How does a small helical protein grip a surface that mixes oily side chains, exposed backbone and charges of both signs? Covering the oily parts pays, but any polar group buried with them loses its water and needs a new partner. This site on holo-[acyl-carrier-protein] synthase poses that problem to an 89-residue minibinder. Every structure and binding effect described here is a computational prediction, not a measurement.

The target: MITGIGLDVIETERIAEKIQKEQGFRELIFAPEEVDYCEPKTHKYEHYAARFAAKEAFFKALGTGWTTGTAFNEIIVLGDENGKPELKLTGQTAATLQYLSLDKVKISLSHLKNIAAAVVVIED

The starting binder: SILSAIEKLIEIAEEYKNGNRSKEMFEKLTDAFGELIKEYFKGSAEMREAIVPYMSPVLRILFEAESLDDELIDFLLDIIYKIREKILQ

Predicted complex (target, then binder):
């Protein structure tokens, strides 16, 4: 049964601006694994933006939005063995959401030059 | 220091709540959060682990908005006071 669904759309320039300020936004939002994936890409900010949209869509799918005990960089969006995007939880965020039975997550991503979008579905 | 950064963020958030909610004041608020992020990464792993779950709600509020209504600024203040509590522990 679907217990939550979320959608987010974001301009790639908003992500680019935050990362380019070098105030730690990149590290607060993205896990090292995601940075390692995105940084060498020619259009890296499109890839960063898609991952941010996925995390924001995930928070929207949770329904409460303001759940303490969750962190952006503990919500990791990378490809599985076939390159299909998946969302994995780590650290305290994983512990919290397993406790709430909110850890069965499906995602889909899309991005263009200046816009990224993600949809997240949480199943019981 | 992370304590001085959180105290400044609280000061600016209170000023925003009680006064002029201009675009300029909102930018001061987001800049103060940027300074907190810098100090956060200079801190110990133990300190970072203690406060990172509270940093996400602040990020979401300040990234998506261009101004805050009464409900959002009260919620923001509640969270950043909790961050200060964790820092002082």

Each trial edits the template, meaning the best binder so far, and its edits carry forward only if the variant becomes the new template.

What do you predict isoleucine 37 to leucine, phenylalanine 41 to tyrosine and leucine 59 to tyrosine will do to target engagement? Much weaker engagement is predicted. The original side chains together cover the target's Phe25, Leu28, Ile29 and Phe72, whereas the variant cannot be placed reliably. Crowding of this oily patch is plausible, but no single edit can be blamed.

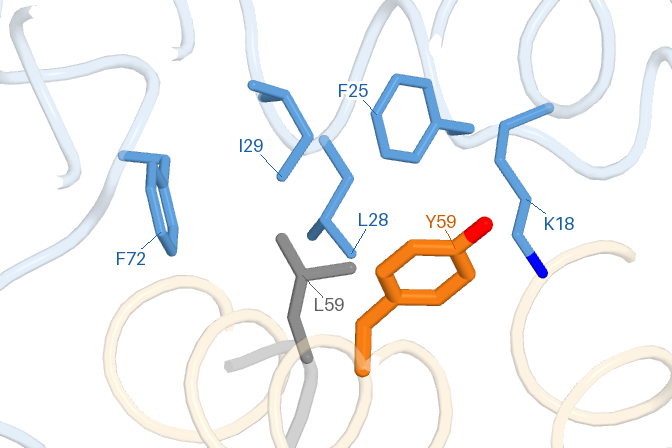
Leucine 59 to tyrosine, old side chain gray and new orange, with target Phe25, Ile29 and Phe72 in blue. Each close-up shows one of several predicted models, with close polar atoms joined by dashes; the discussion ignores those that don't recur across predictions.

Judge the variant with leucine 59 to lysine and arginine 60 to glutamine: does binding drop? Yes, predicted binding drops sharply. Binder Leu59 sits among hydrophobic residues, while Arg60 pairs with target Glu56 and lies against target Phe59, Trp66 and Phe72. No dependable complex emerges, perhaps because burying lysine's charge is costly.

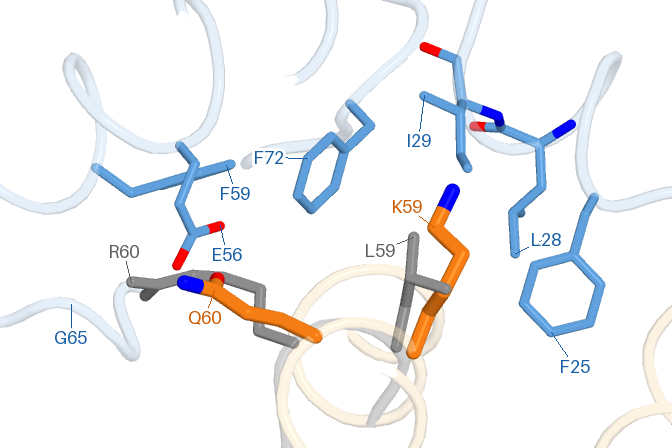
Leucine 59 to lysine and arginine 60 to glutamine, overlaid on the earlier pose, with target Phe25, Glu56 and Phe72.

If threonine 30 to aspartate were made, would binding suffer? No, predicted binding would improve. Threonine has no lasting partner, but aspartate forms salt bridges with target Lys18 and Lys21, and binder Asp31 also reaches Lys21. Matching these charges apparently outweighs a little lost packing, and this variant becomes the template.

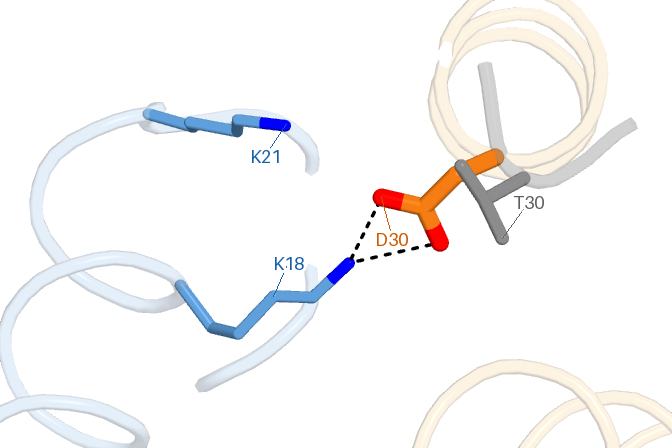
Threonine 30 to aspartate, with target Lys18 and Lys21.

Could you kindly tell me whether valine 52 to asparagine with proline 57 to isoleucine improves affinity? Yes, predicted affinity improves. Valine only grazes target Ala71, whereas asparagine hydrogen-bonds to target Asn73. Isoleucine keeps proline's contact with target Thr68 and adds Trp66. Either gain could be responsible, and both edits join the template.

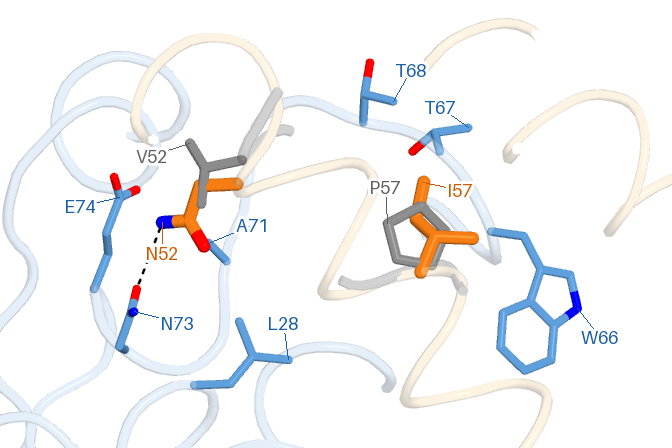
Valine 52 to asparagine and proline 57 to isoleucine, with target Trp66, Thr68 and Asn73.

Is glycine 34 to tyrosine with arginine 60 to leucine likely to harm binding? Yes, it is predicted to be harmful. Tyrosine reaches target Glu22 and Phe25, but leucine gives up arginine's contact with target Phe59 and its hydrogen bond to the Gly65 backbone. Binder Asp30 also loses target Lys21 and sits near the like-charged Glu22, which may add to the cost.

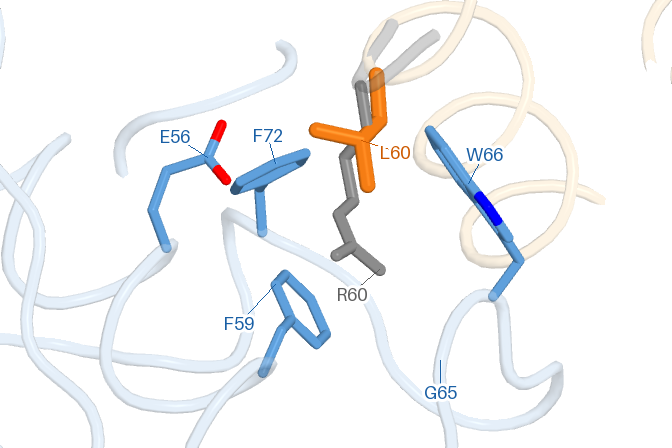
Arginine 60 to leucine, with target Phe59, Gly65 and Trp66.

What consequence for engagement do you expect from tyrosine 54 to leucine with leucine 59 to lysine? Modelled engagement is much weaker. In the template, Tyr54 rests on target Thr68 and Leu59 fills the oily patch; the variant finds no convincing fit. Both variants with binder Lys59 fare alike, which suggests trouble with buried charge, though neither isolates it.

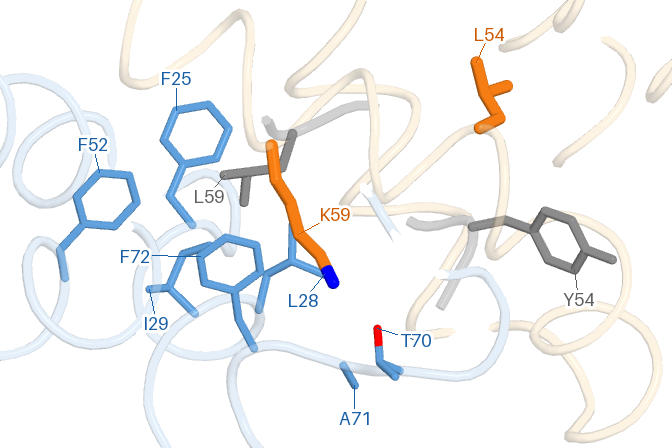
Tyrosine 54 to leucine and leucine 59 to lysine, with target Phe25, Leu28 and Phe72.

Judge isoleucine 37 to valine with leucine 72 to glutamine: does binding drop? No, predicted binding climbs. Valine keeps isoleucine's contacts with target Gly24 and Leu28 and adds Phe25, which binder Phe33 also regains. A smaller side chain may let the helix settle better, although binder position 72, which has no stable target contact either way, could act indirectly. Both edits enter the template.

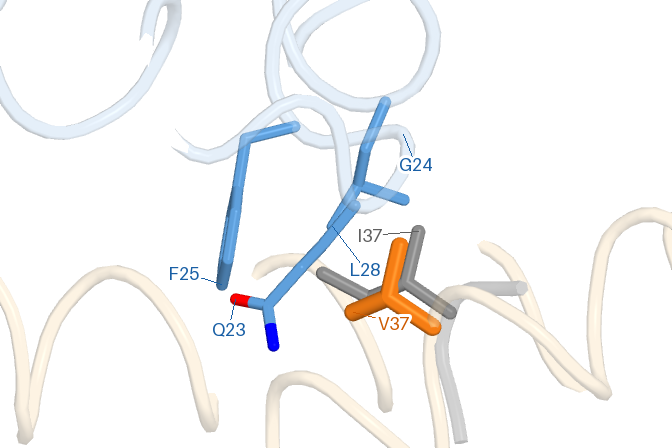
Isoleucine 37 to valine, with target Gly24, Phe25 and Leu28.

If isoleucine 57 to valine and glutamate 64 to tyrosine were made, would binding suffer? No, predicted binding would hold about steady. Valine retains target Trp66 and adds Thr68. Tyrosine replaces a like-charge approach to target Asp8 with a hydrogen bond and leans on target Phe52 and Glu56. The contacts do not explain why nothing is gained, and the template stays.

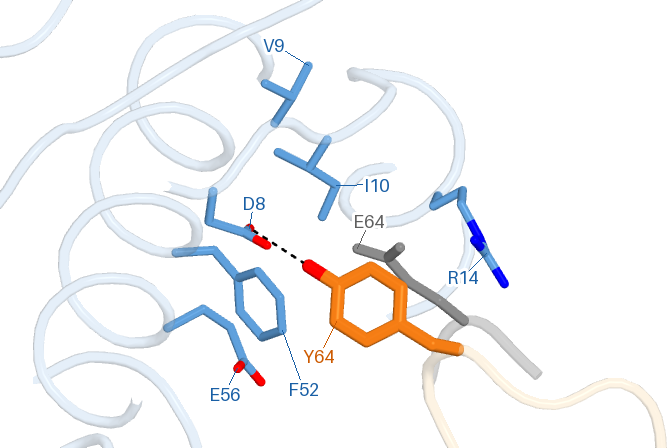
Glutamate 64 to tyrosine, with target Asp8, Phe52 and Glu56.

Would you be so good as to say whether phenylalanine 41 to glycine with asparagine 52 to isoleucine improves affinity? No, computed affinity drops. Glycine abandons the ring's packing against target Gly24, Glu27 and Leu28. Isoleucine touches target Leu28 but cannot keep the hydrogen bond to Asn73. Either loss could matter.

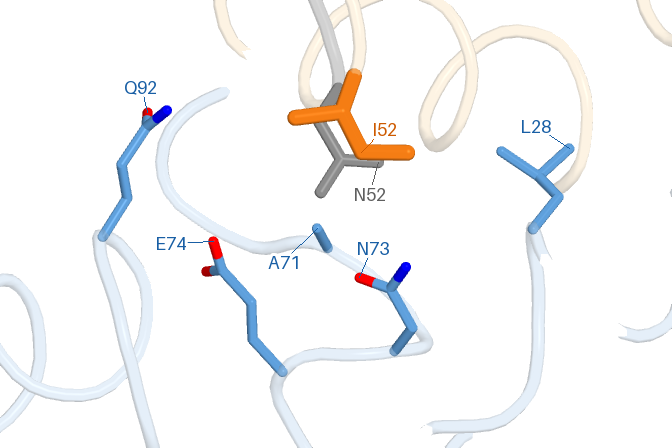
Asparagine 52 to isoleucine, with target Leu28 and Asn73.

Is methionine 55 to isoleucine with phenylalanine 63 to tyrosine likely to be harmful? Yes, the predicted harm is large. Isoleucine meets target Leu28 more fully than methionine does. Tyrosine gains a hydrogen bond to target Asp8 but loses phenylalanine's contacts with Ile15 and Lys18. Satisfying the hydroxyl may pull the ring from its hydrophobic seat.

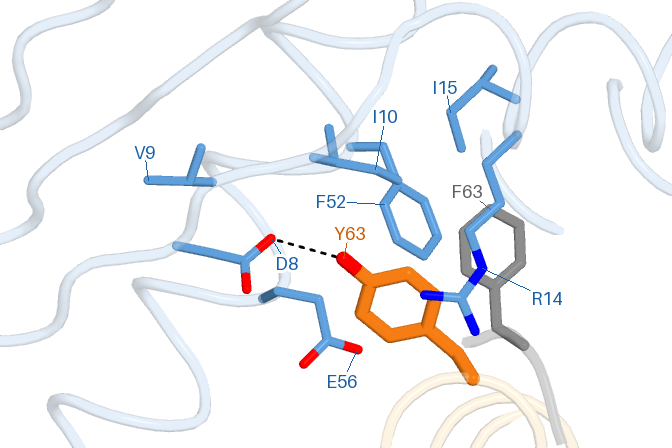
Phenylalanine 63 to tyrosine, with target Asp8, Ile15 and Phe52.

Can you predict how leucine 59 to isoleucine with glutamate 64 to phenylalanine affects engagement? Weaker engagement is expected. Phenylalanine trades the repulsion from target Asp8 for packing on Ile10, Arg14 and Phe52. Isoleucine, however, loses target Phe25 and Ile29 while gaining Leu28, suggesting that shape matters here as well as oiliness.

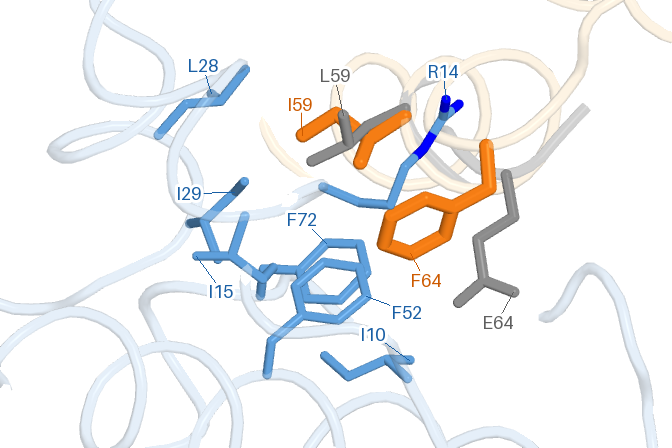
Leucine 59 to isoleucine and glutamate 64 to phenylalanine, with target Ile10, Leu28, Phe52 and Phe72.

Judge proline 53 to threonine with methionine 55 to glutamate: does binding drop? Yes, modelled binding drops. Threonine extends proline's contact with target Gly69 to Thr70 and Gln92. Glutamate, like methionine, merely brushes target Leu28, but brings a charge beside that oily residue. This may hurt, as may binder Asp30's lost bridge to target Lys21.

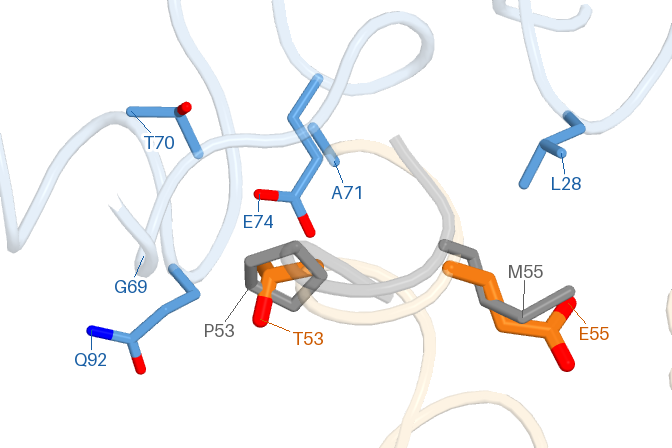
Proline 53 to threonine and methionine 55 to glutamate, with target Leu28, Gly69 and Gln92.

If valine 37 to tyrosine and glutamate 49 to asparagine were made, would binding suffer? Yes, predicted binding would suffer badly. Tyrosine adds target Gln23 to valine's contacts, yet binder Phe33 and Asp30 lose target Phe25 and Lys21 respectively, as though the ring displaces its neighbours. Asparagine also lacks glutamate's backbone hydrogen bond with target Gln92.

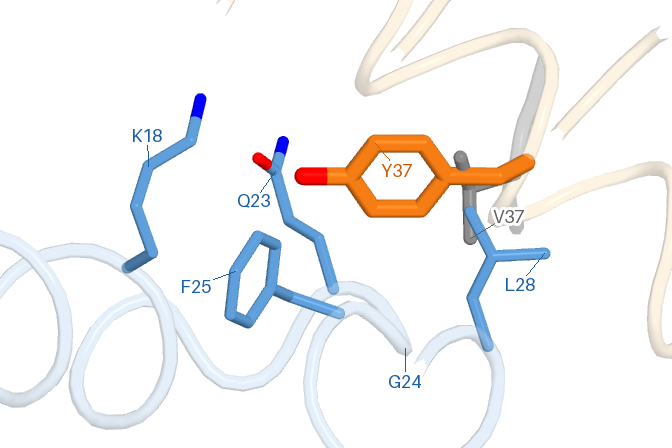
Valine 37 to tyrosine, with target Gln23, Phe25 and Leu28.

May I ask whether lysine 38 to serine, proline 53 to leucine and glutamate 66 to arginine improve affinity? No, predicted affinity falls steeply. Serine meets target Gln23 backbone to backbone, without lysine's packing. Leucine leaves target Gly69 for Trp66, which binder Arg60 loses, so the two may compete for that ring. The new arginine drops glutamate's faint contact with target Arg14.

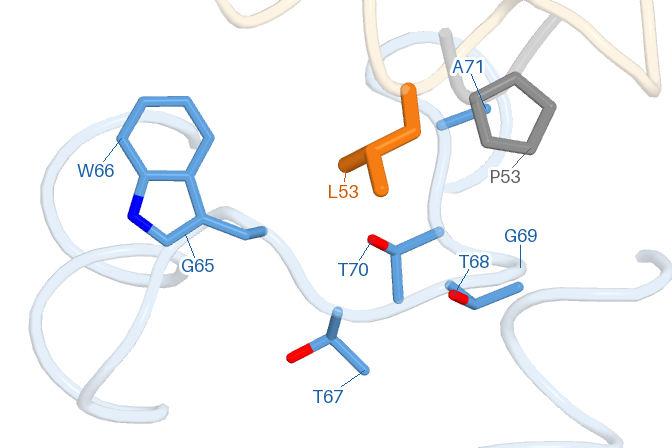
Proline 53 to leucine, with target Trp66 and Gly69.

Are phenylalanine 41 to tyrosine, methionine 55 to phenylalanine and glutamate 66 to aspartate likely to harm binding? Yes, they are predicted to be very harmful. Tyrosine hydrogen-bonds to the target backbone at Gly24 and Leu28, but binder positions 41 and 37 both stop packing against Leu28 as the new phenylalanine settles on it. Aspartate holds no target residue. The added bonds seem poor compensation for disturbed packing.

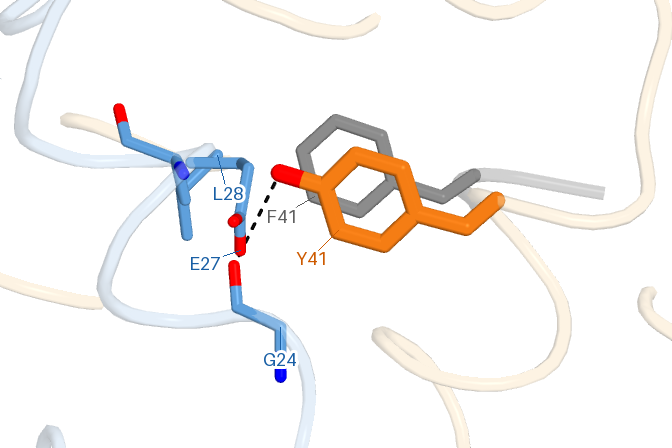
Phenylalanine 41 to tyrosine, with target Gly24, Glu27 and Leu28.

What do you predict for engagement after valine 37 to tyrosine, tyrosine 40 to methionine and isoleucine 61 to leucine? Computed engagement is weaker. Methionine firms up a marginal contact with target Leu28, and leucine keeps target Trp66. With Tyr37 present, binder Asp30 and Phe33 again lose target Lys21 and Phe25, strengthening the suspicion of crowding.

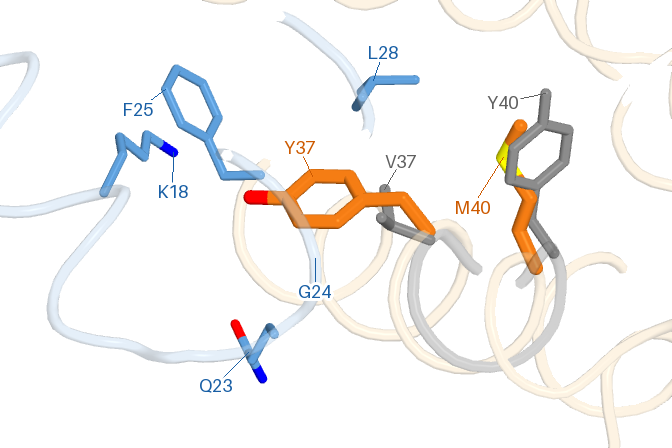
Valine 37 to tyrosine and tyrosine 40 to methionine, with target Phe25 and Leu28.

Judge glutamate 64 to arginine, glutamate 71 to arginine and phenylalanine 75 to alanine: does binding drop? No, predicted binding climbs. Binder Arg64 turns repulsion from target Asp8 into a salt bridge, hydrogen-bonds to the target's Val9 backbone and touches Ile10. Binder position 71 newly reaches target Trp66, which position 75 still contacts. These gains apparently outweigh Arg64's nearness to target Lys60 and binder Arg60's lost bridge to target Glu56. All three edits join the template.

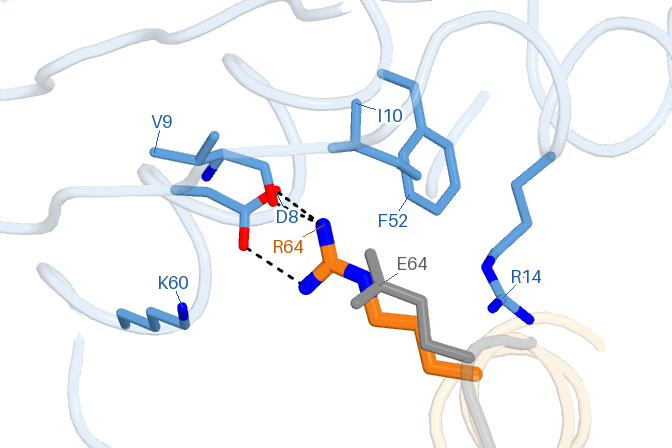
Glutamate 64 to arginine, with target Asp8, Val9, Ile10 and Lys60.

If valine 37 to phenylalanine and arginine 60 to lysine were made, would binding suffer? Yes, predicted binding would suffer greatly. Phenylalanine keeps only target Leu28 among valine's partners. Lysine preserves the charge but loses target Trp66 and the Gly65 backbone bond, hinting that arginine's flat, hydrogen-bonding tip offers more than charge.

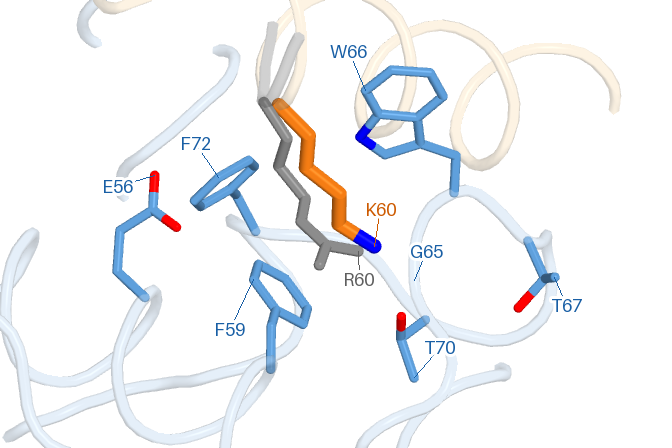
Arginine 60 to lysine, with target Phe59, Gly65, Trp66 and Phe72.

The best design, predicted to be far better than the start, carries Asp30, Val37, Asn52, Ile57, Arg64, Arg71, Gln72 and Ala75.

Its sequence: SILSAIEKLIEIAEEYKNGNRSKEMFEKLDDAFGELVKEYFKGSAEMREAINPYMSIVLRILFRAESLDDRQIDALLDIIYKIREKILQ

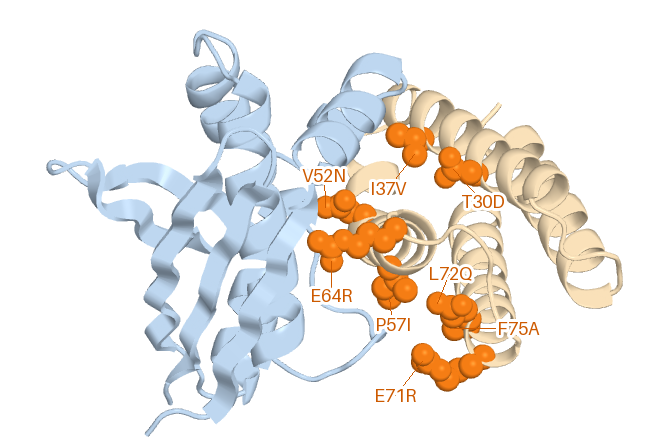
The final complex, target pale blue and binder pale orange, with side chains that differ from the start as orange spheres.

The predictions favor a closely fitted hydrophobic centre: binder Phe33, a small Val37, Phe41 and Leu59 over the target patch of Phe25, Leu28, Ile29 and Phe72, and binder Phe63 against target Ile10, Ile15 and Phe52. Around target Trp66, they favor the binder's branched Ile57 and Ile61 and its long Arg60 and Arg71.

At the rim they favor complementary polar groups: an acid at binder position 30 for target Lys18 and Lys21, an amide at 52 for target Asn73, and arginine at 64 for target Asp8. Only Asp30 is tested alone, so the other preferences are inferred from combined edits and contacts. With that caution, the predictions argue against aromatic bulk at binder position 37, charge or altered shape at 59, replacing Arg60, and adding hydroxyls to the rings at 41 and 63.